# Fitting a nanobody to a thioesterase domain-containing protein

The target is a thioesterase domain-containing protein from Wickerhamomyces, possibly just one domain of it. The site lies mostly near the end of the chain, where helical and loop segments mix hydrophobic and charged side chains.

Target sequence: MYSIFKYLLYAYLLSSYKSLPLAYYVRFYWQAFKNLILPIYFPSFLDKNSSPFQTKTIHTYNSPFECDIYLHKSNSTYFEELDISRTKLMTLIFQKFFIKYKTESGTWAYVPVANVFTSFKKEIKPYQKYDVKSRILGWDSKWIFILSKFESGQGLHAVSITKYVLKDKRKTIAPVKALEFCGEESRKGVEMVDWFIETGDVEELEI

Starting nanobody: EVQLVESGGGVVQPGGSLRLSCVASRIGSKLKTMAWYRQTPGNQRDWLATINSKGRTKYADSVKGRFTVSRDNAKNTVYLQMNSLRPEDTALYYCRDLSRDYWGQGTLVTVSS

Predicted complex (target, then binder):
């Protein structure tokens, strides 16, 4: 009887592995390592797609440790998954830019978040599998906007719009500097973003 | 290739009415959030009205009460009903797919005094 409770505890902890200590950092930095470091040494790992409008997807589940007292995914835990999904997106879409910037300047450019708007639609149950899909929505002279959706076989769970700036220390880097590596040299209009945020119709945006 | 096609433009007298249509050329391209804009020569495009996939609408103050946006989801078509037209409404009218950020080619409306 005593041993069975110990093994049930171990099974519970193992089933929640993505929420164990340091798991977020492993998941986050694996994206950066795989997409930015490995291609420096092994050029076959360079992403061959040049389109900035591709959707990148992560596949994950709702760990019990991510749930609130109502046994649904806690709202705060969406932002961890957003961070990982957006890191995958940015390190793949801007891969050539980040690598060349590091080579020429000696430092890595980075993408701090200015704003995140999230609209929650449908709860995610314990252990429920879902995808986080992210793509570039548009950019202006300073800001890059990312659309993200949390989706499963049961439909849309959440929609998020993220406002990024591209930086090196205190220096702001114009988005077109990175988008030139994707064949884009002009601003992509973003004037409708405020309309979707104000109305709450963000699910109408195409992923 | 998906195209938005506006139609229904023409010449009308002041006080008259026109109904513009906007349809997607490809049958599998379901319209979601759609908007109407207009442009006079030398000026930026002005927003007029927006309609979401469920029929919720919003209007610019300049056309509120005179223009009505509507949709027929079975025909995958969005309409702009323009009433009490004035010479200042003379412009090239565009529909825009806000969900995909895609523009039509425009249809000309002329209100002759």
């Amino acid at each position: 009887m005593y041993s069975i409770f110990k093994y049930l505890l171990y099974a519970y902890l193992l089933s929640s592995y993505k929420s164990l200590p340091l798991a977020y950092y492993v998941r986050f930095y694996w994206q950066a390592f795989k997409n930015l470091i490995l291609p420096i040494y092994f050029p076959s790992f360079l992403d061959k797609n040049s389109s900035p409008f591709q959707t990148k997807t992560i596949h994950t589940y709702n760990s019990p440790f991510e749930c609130d007292i109502y046994l649904h995914k806690s709202n705060s835990t969406y932002f961890e998954e957003l961070d990982i999904s957006r890191t995958k997106l940015m390190t793949l879409i801007f891969q050539k830019f980040f690598i060349k910037y590091k080579t020429e300047s000696g430092t890595w450019a980075y993408v701090p978040v200015a704003n995140v708007f999230t609209s929650f639609k449908k709860e995610i149950k314990p252990y429920q599998k879902y995808d986080v899909k992210s793509r570039i929505l548009g950019w202006d002279s300073k800001w890059i906007f990312i659309l993200s959706k949390f989706e499963s076989g049961q439909g849309l769970h959440a929609v998020s719009i993220t406002k990024y700036v591209l930086k090196d220390k205190r220096k702001t880097i114009a988005p077109v500097k990175a988008l030139e590596f994707c064949g884009e040299e002009s601003r992509k209009g973003v004037e409708m973003v405020d309309w979707f945020i104000e109305t709450g119709d963000v699910e109408e945006l195409e992923i | 290739e998906v195209q938005l096609v506006e139609s229904g433009g023409g010449v009308v007298q002041p006080g008259g009415s026109l109904r513009l249509s906007c349809v997607a050329s490809r049958i599998g391209s379901k319209l979601k959030t759609m908007a109407w804009y207009r442009q006079t020569p030398g000026n930026q495009r002005d927003w007029l009205a927006t309609i979401n996939s469920k029929g919720r609408t919003k209007y610019a103050d300049s056309v509120k009460g005179r223009f009505t946006v509507s949709r027929d989801n079975a025909k995958n078509t969005v309409y702009l009903q323009m009433n009490s037209l004035r010479p200042e409404d003379t412009a090239l009218y565009y529909c825009r797919d806000l969900s995909r950020d895609y523009w039509g080619q425009g249809t000309l409306v002329t209100v002759s005094s």

All structures and binding outcomes here are computed, not measured. Residues are numbered sequentially along each chain, without an antibody numbering scheme. Each design applies replacements to the best design so far, mainly in its binding loops, CDR1 to CDR3.

## CDR1 and CDR2 around target E204

The first design makes T33F in CDR1. The threonine rests against target W195 and F196 and hydrogen-bonds to E204 through both backbone and side chain. Predicted affinity decreases. No reliable binding arrangement emerges; the ring may be too bulky here, and it lacks the hydroxyl.

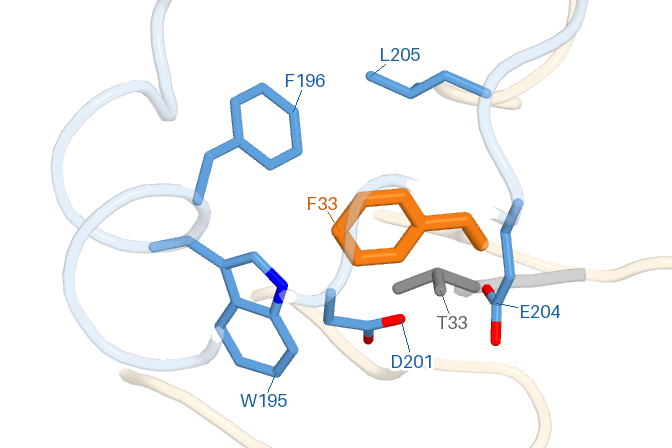
T33F beside target W195, F196 and E204, with the old side chain gray, the new one orange and target residues blue. Each close-up shows one of several predicted models, with close polar atoms joined by dashes; the description keeps to bonds found in a majority of the models.

Next come S29Y, T33I, S53T and R56T. Binder S29 has no stable contact, T33 and S53 hydrogen-bond to target E204, and R56 forms a salt bridge with target D201. The set is predicted to be harmful. The binder's placement becomes uncertain, so no single cause can be identified.

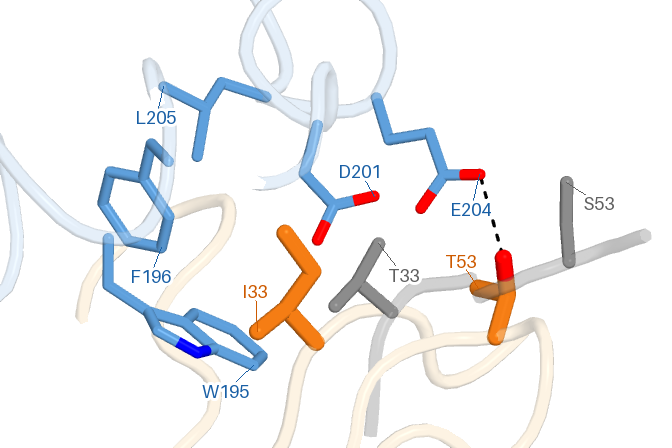
T33I and S53T near target W195, F196, D201 and E204.

## CDR3 and its neighbors around target M192 and F196

L98M changes a CDR3 leucine that lies against target M192 and F196. The calculation favors it, making this the best design so far. Methionine touches the same residues; its flexible, unbranched chain may simply fit them more comfortably.

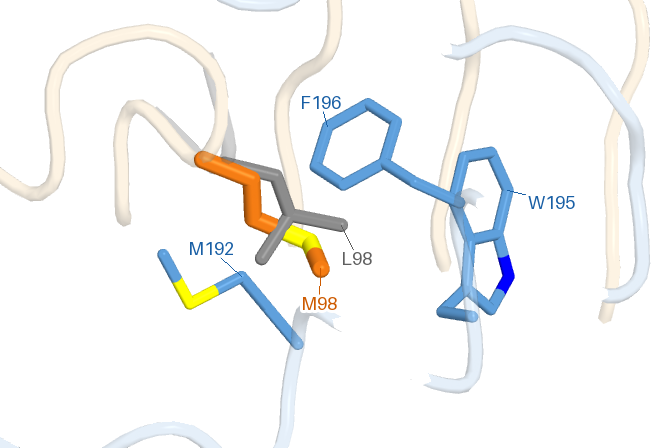
L98M beside target M192, W195 and F196.

The next design combines K32R, T33N, M98I and R100Y. Binder K32 and R100 form salt bridges with target E206, while T33 and M98 share target F196. It is a much poorer predicted binder. With no dependable model of the complex, lost charge pairing and disturbed packing are only possible explanations.

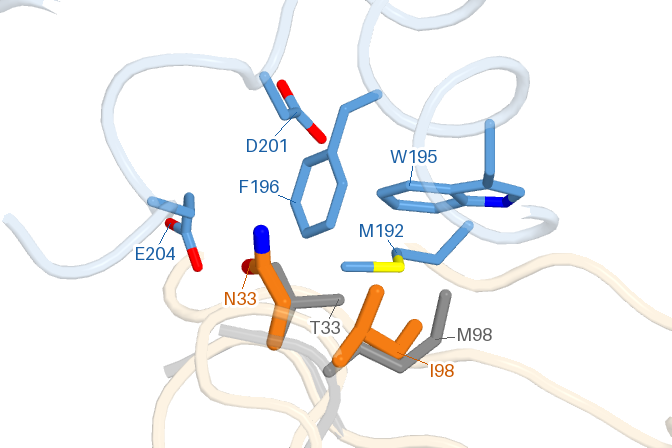
T33N and M98I, overlaid on the earlier design's pose, near target M192, F196 and E204.

T33I, S53T, M98L and D101G alter two partners of target E204, the methionine against target M192 and F196, and an aspartate paired with target K188. Predicted affinity decreases sharply. The binding geometry is unresolved. Glycine cannot keep the salt bridge and may loosen CDR3, while M98L undoes the earlier gain.

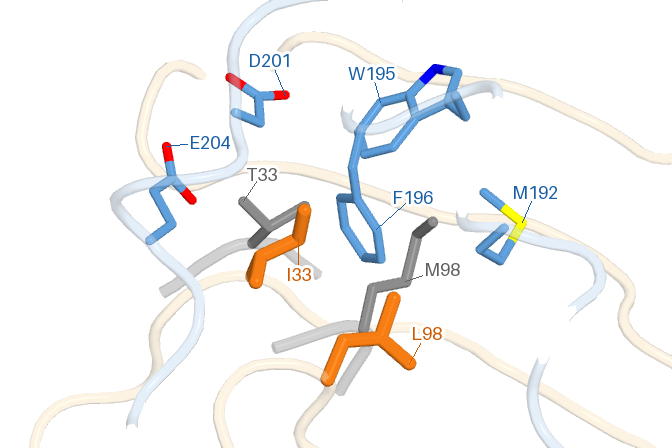
T33I and M98L near target M192, W195, F196 and E204.

S53A and S99W replace two serines. Both hydrogen-bond to target E204, and S99 also pairs backbone to backbone with target E206. The calculation strongly disfavors the combination and cannot place it reliably. Alanine loses a hydroxyl, and tryptophan may crowd the closely paired backbones.

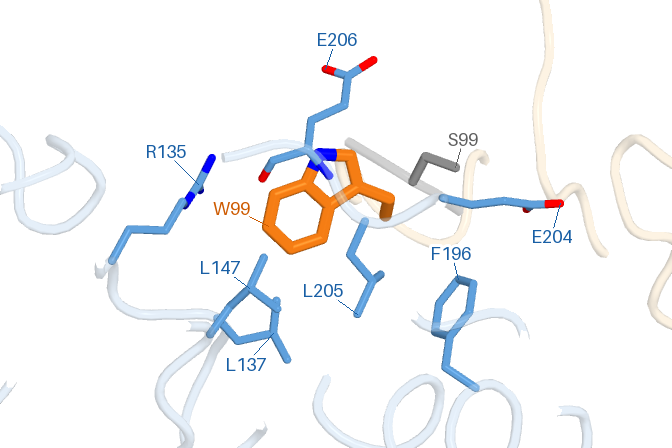
S99W among target R135, L137, F196, E204 and E206.

## The flanks, from target E198 to the strands

S53K, K58M, R96Y and D101Y replace a hydrogen-bond partner of target E204 and three residues salt-bridged to target E198, E191 and K188, respectively. Together they are predicted to be helpful, and all four are carried forward.

The binder shifts. Its K53 only grazes target E204, M58 covers target M192 and W195, and Y96 has no consistent partner. Binder Y101 reaches target R135, L137 and E206, hydrogen-bonding to the E206 backbone. Binder W47, T50 and N52 also gain packing, although S99 loses its bond to the target E204 backbone. Broader packing may outweigh the lost salt bridges, which often contribute little when exposed to water.

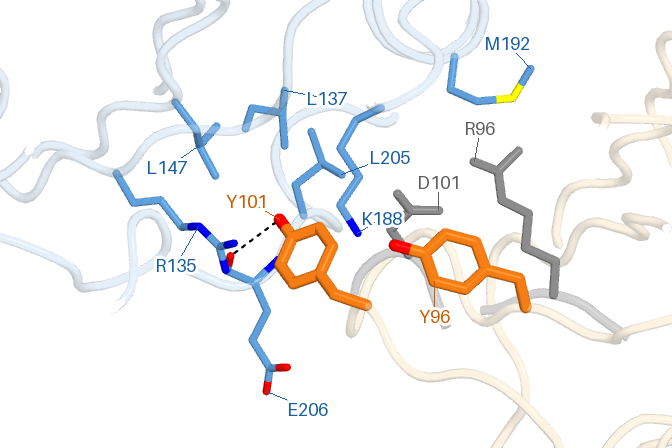
D101Y and R96Y with target R135, L137, K188 and E206.

M98F and S99N follow. The methionine contacts target M192 and F196, and the serine bonds to target E204 and E206. This pair is predicted to be very harmful. Binder F98 adds contact with target G189, and N99 bonds to the target backbone, but binder T33 loses its hydrogen bonds to target E204, and K32 its contact there. The larger side chains may be pushing CDR1 out of position.

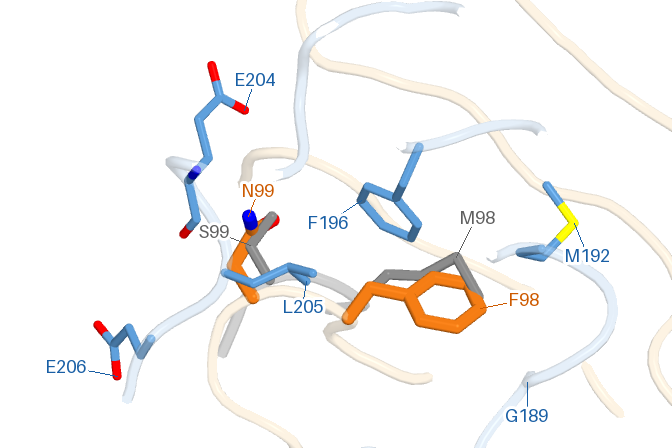
M98F and S99N near target G189, M192, F196 and E204.

M58K and Y101D restore two starting residues, replacing the methionine on target M192 and W195 and the tyrosine on target R135, L137 and E206. Predicted affinity is about unchanged, and the pair is not kept. Binder K58 still touches target W195, while D101 forms salt bridges with target R135 and K188. Charge pairing apparently can substitute for packing here, so the earlier gain may owe more to S53K or R96Y.

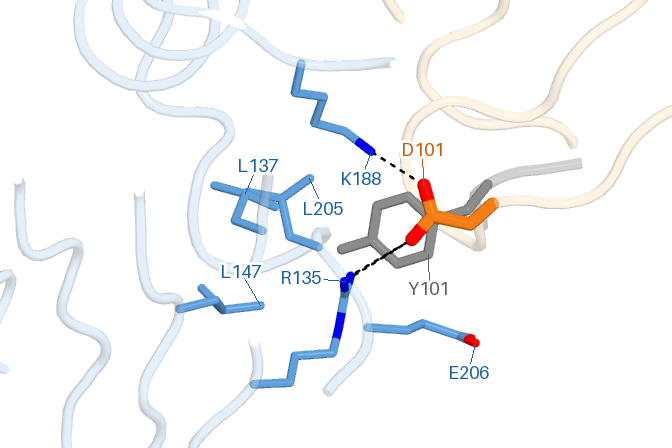
Y101D with target R135, L137, K188 and E206.

## Around target W195 and E206

T50R, K53S, R56S and T57Y all fall in CDR2. Binder T50 touches target M192 and W195, K53 brushes target E204, R56 lies along target W195 and T199, and T57 has no regular partner. The result is a far poorer predicted binder.

Binder R50 gains a salt bridge with target D201, and S53 recovers its bonds to target E204. However, S56 and Y57 make no lasting contact, position 50 leaves target M192, and binder N52 leaves target W195. The new polar contacts may not repay the lost packing.

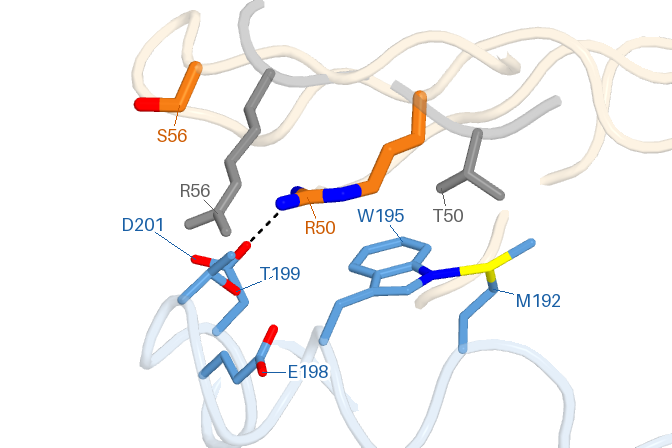
T50R and R56S beside target M192, W195, T199 and D201.

R100E and Y101R change two neighbors that both touch target E206, with the tyrosine also reaching target R135 and L137. Predicted affinity falls steeply, and no trustworthy complex emerges. Repulsion is a plausible cause, since glutamate would lie near target E206 and arginine near target R135.

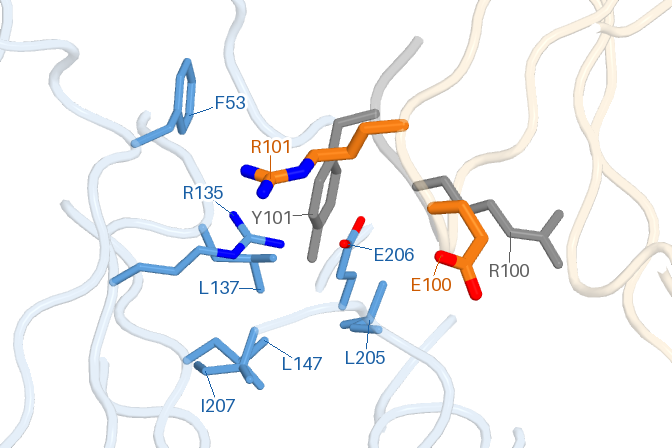
Y101R and R100E near target R135, L137 and E206.

R56L replaces the arginine lying along target W195 and T199. It is predicted to be harmless, but offers no clear gain and is not kept. Leucine retains the W195 contact, suggesting that a positive charge is dispensable here in this arrangement.

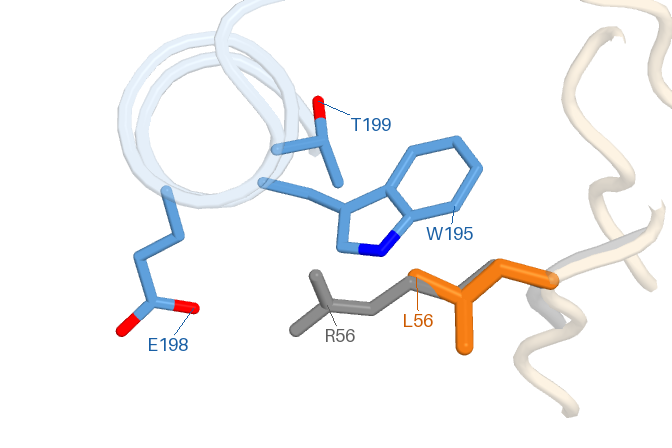
R56L beside target W195, E198 and T199.

## From target F196 to the K188 loop

T33I comes paired with T57I. Binder T33 touches target F196 and hydrogen-bonds to E204, whereas T57 has no stable contact. Predicted affinity increases, and this becomes the best design so far.

Binder I33 nestles against target F196, D201 and E204 without the old hydrogen bonds, and I57 skims target W195. Binder K32 regains its salt bridge with target E206, and S99 its bond to the target E204 backbone, each giving up other E204 contacts. Improved packing may explain the gain, though neither replacement is isolated. T33I also appears in two disfavored designs, so its value may depend on the surrounding residues.

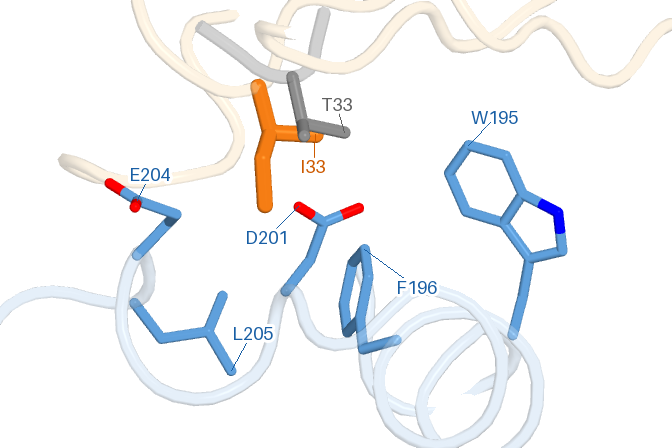
T33I among target W195, F196, D201 and E204.

Another design makes K32N, N52R, Y96D and Y101W. Binder K32 pairs with target E206, and N52 hydrogen-bonds to target D201. Binder Y96 now bonds to the backbone of target K188, and Y101 to that of target E206. The set is strongly disfavored by the calculation. Its placement is uncertain, but losing both tyrosine hydroxyls and the lysine's charge could contribute.

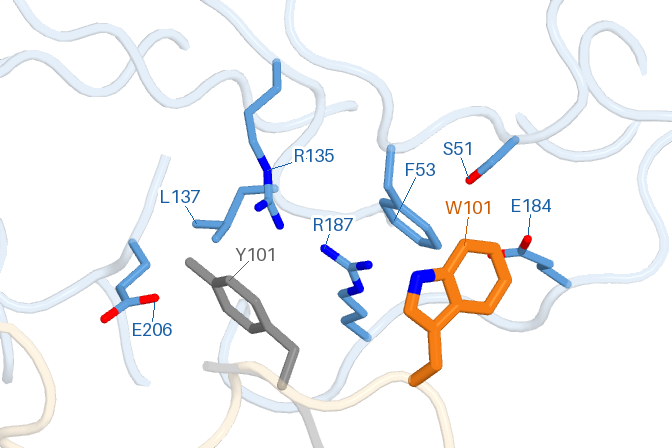
Y101W, overlaid on the earlier design's pose, near target R135, L137, R187 and E206.

T50Y and Y96W enlarge the threonine against target M192 and W195 and the tyrosine against target K188. Predicted affinity decreases greatly. There is no convincing arrangement to inspect, though the larger rings may overfill the available space.

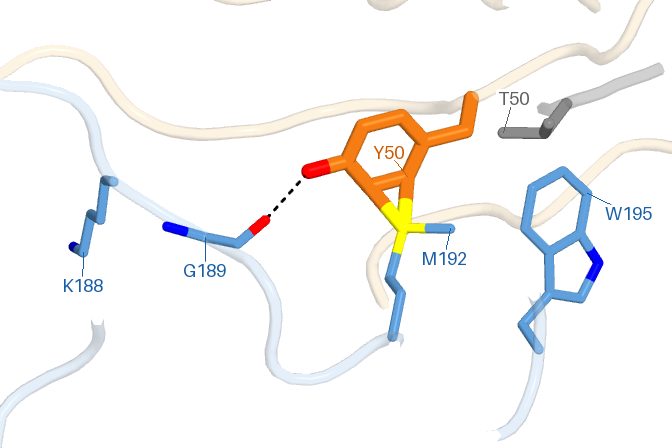
T50Y near target K188, G189, M192 and W195.

## What the target wants from a binder

The best design overall carries T33I, S53K, T57I, K58M, R96Y, L98M and D101Y. It is a far better predicted binder than the starting nanobody, and its interface is modelled with confidence.

Final sequence: EVQLVESGGGVVQPGGSLRLSCVASRIGSKLKIMAWYRQTPGNQRDWLATINKKGRIMYADSVKGRFTVSRDNAKNTVYLQMNSLRPEDTALYYCYDMSRYYWGQGTLVTVSS

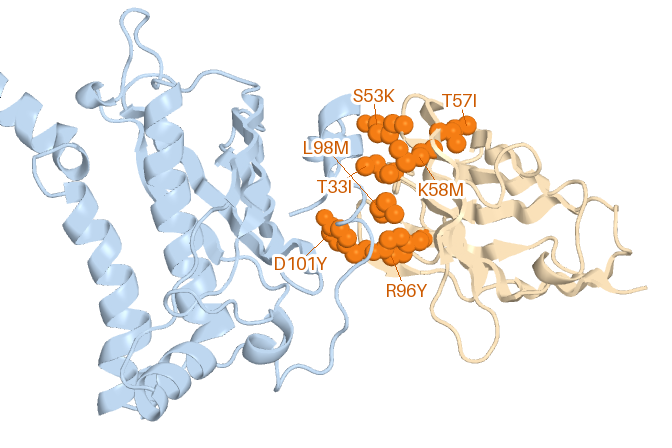
The final complex, with the target pale blue, the binder pale orange and side chains that differ from the start as orange spheres.

The predictions favor covering target M192, W195 and F196 with modestly sized side chains: binder I33, T50, M58 and especially the flexible M98, supported by framework W47. Around this patch, they favor polar partners for the target's acids. Binder K32 and R100 pair with target E206, K53 with target E204, and N52 with target D201, while the small S99 bonds to the target backbone.

On the flank, tyrosines at binder positions 96 and 101 combine packing with hydrogen bonds to the target backbone. There is some latitude: aspartate at 101 together with lysine at 58 is predicted to serve about equally well, as is leucine at 56.

The predictions disfavor designs with aromatic rings at binder positions 33, 50, 98 or 99, or with like charges facing target E206 and R135. Apart from T33F, these warnings come from combined replacements, so they are less certain for any one position.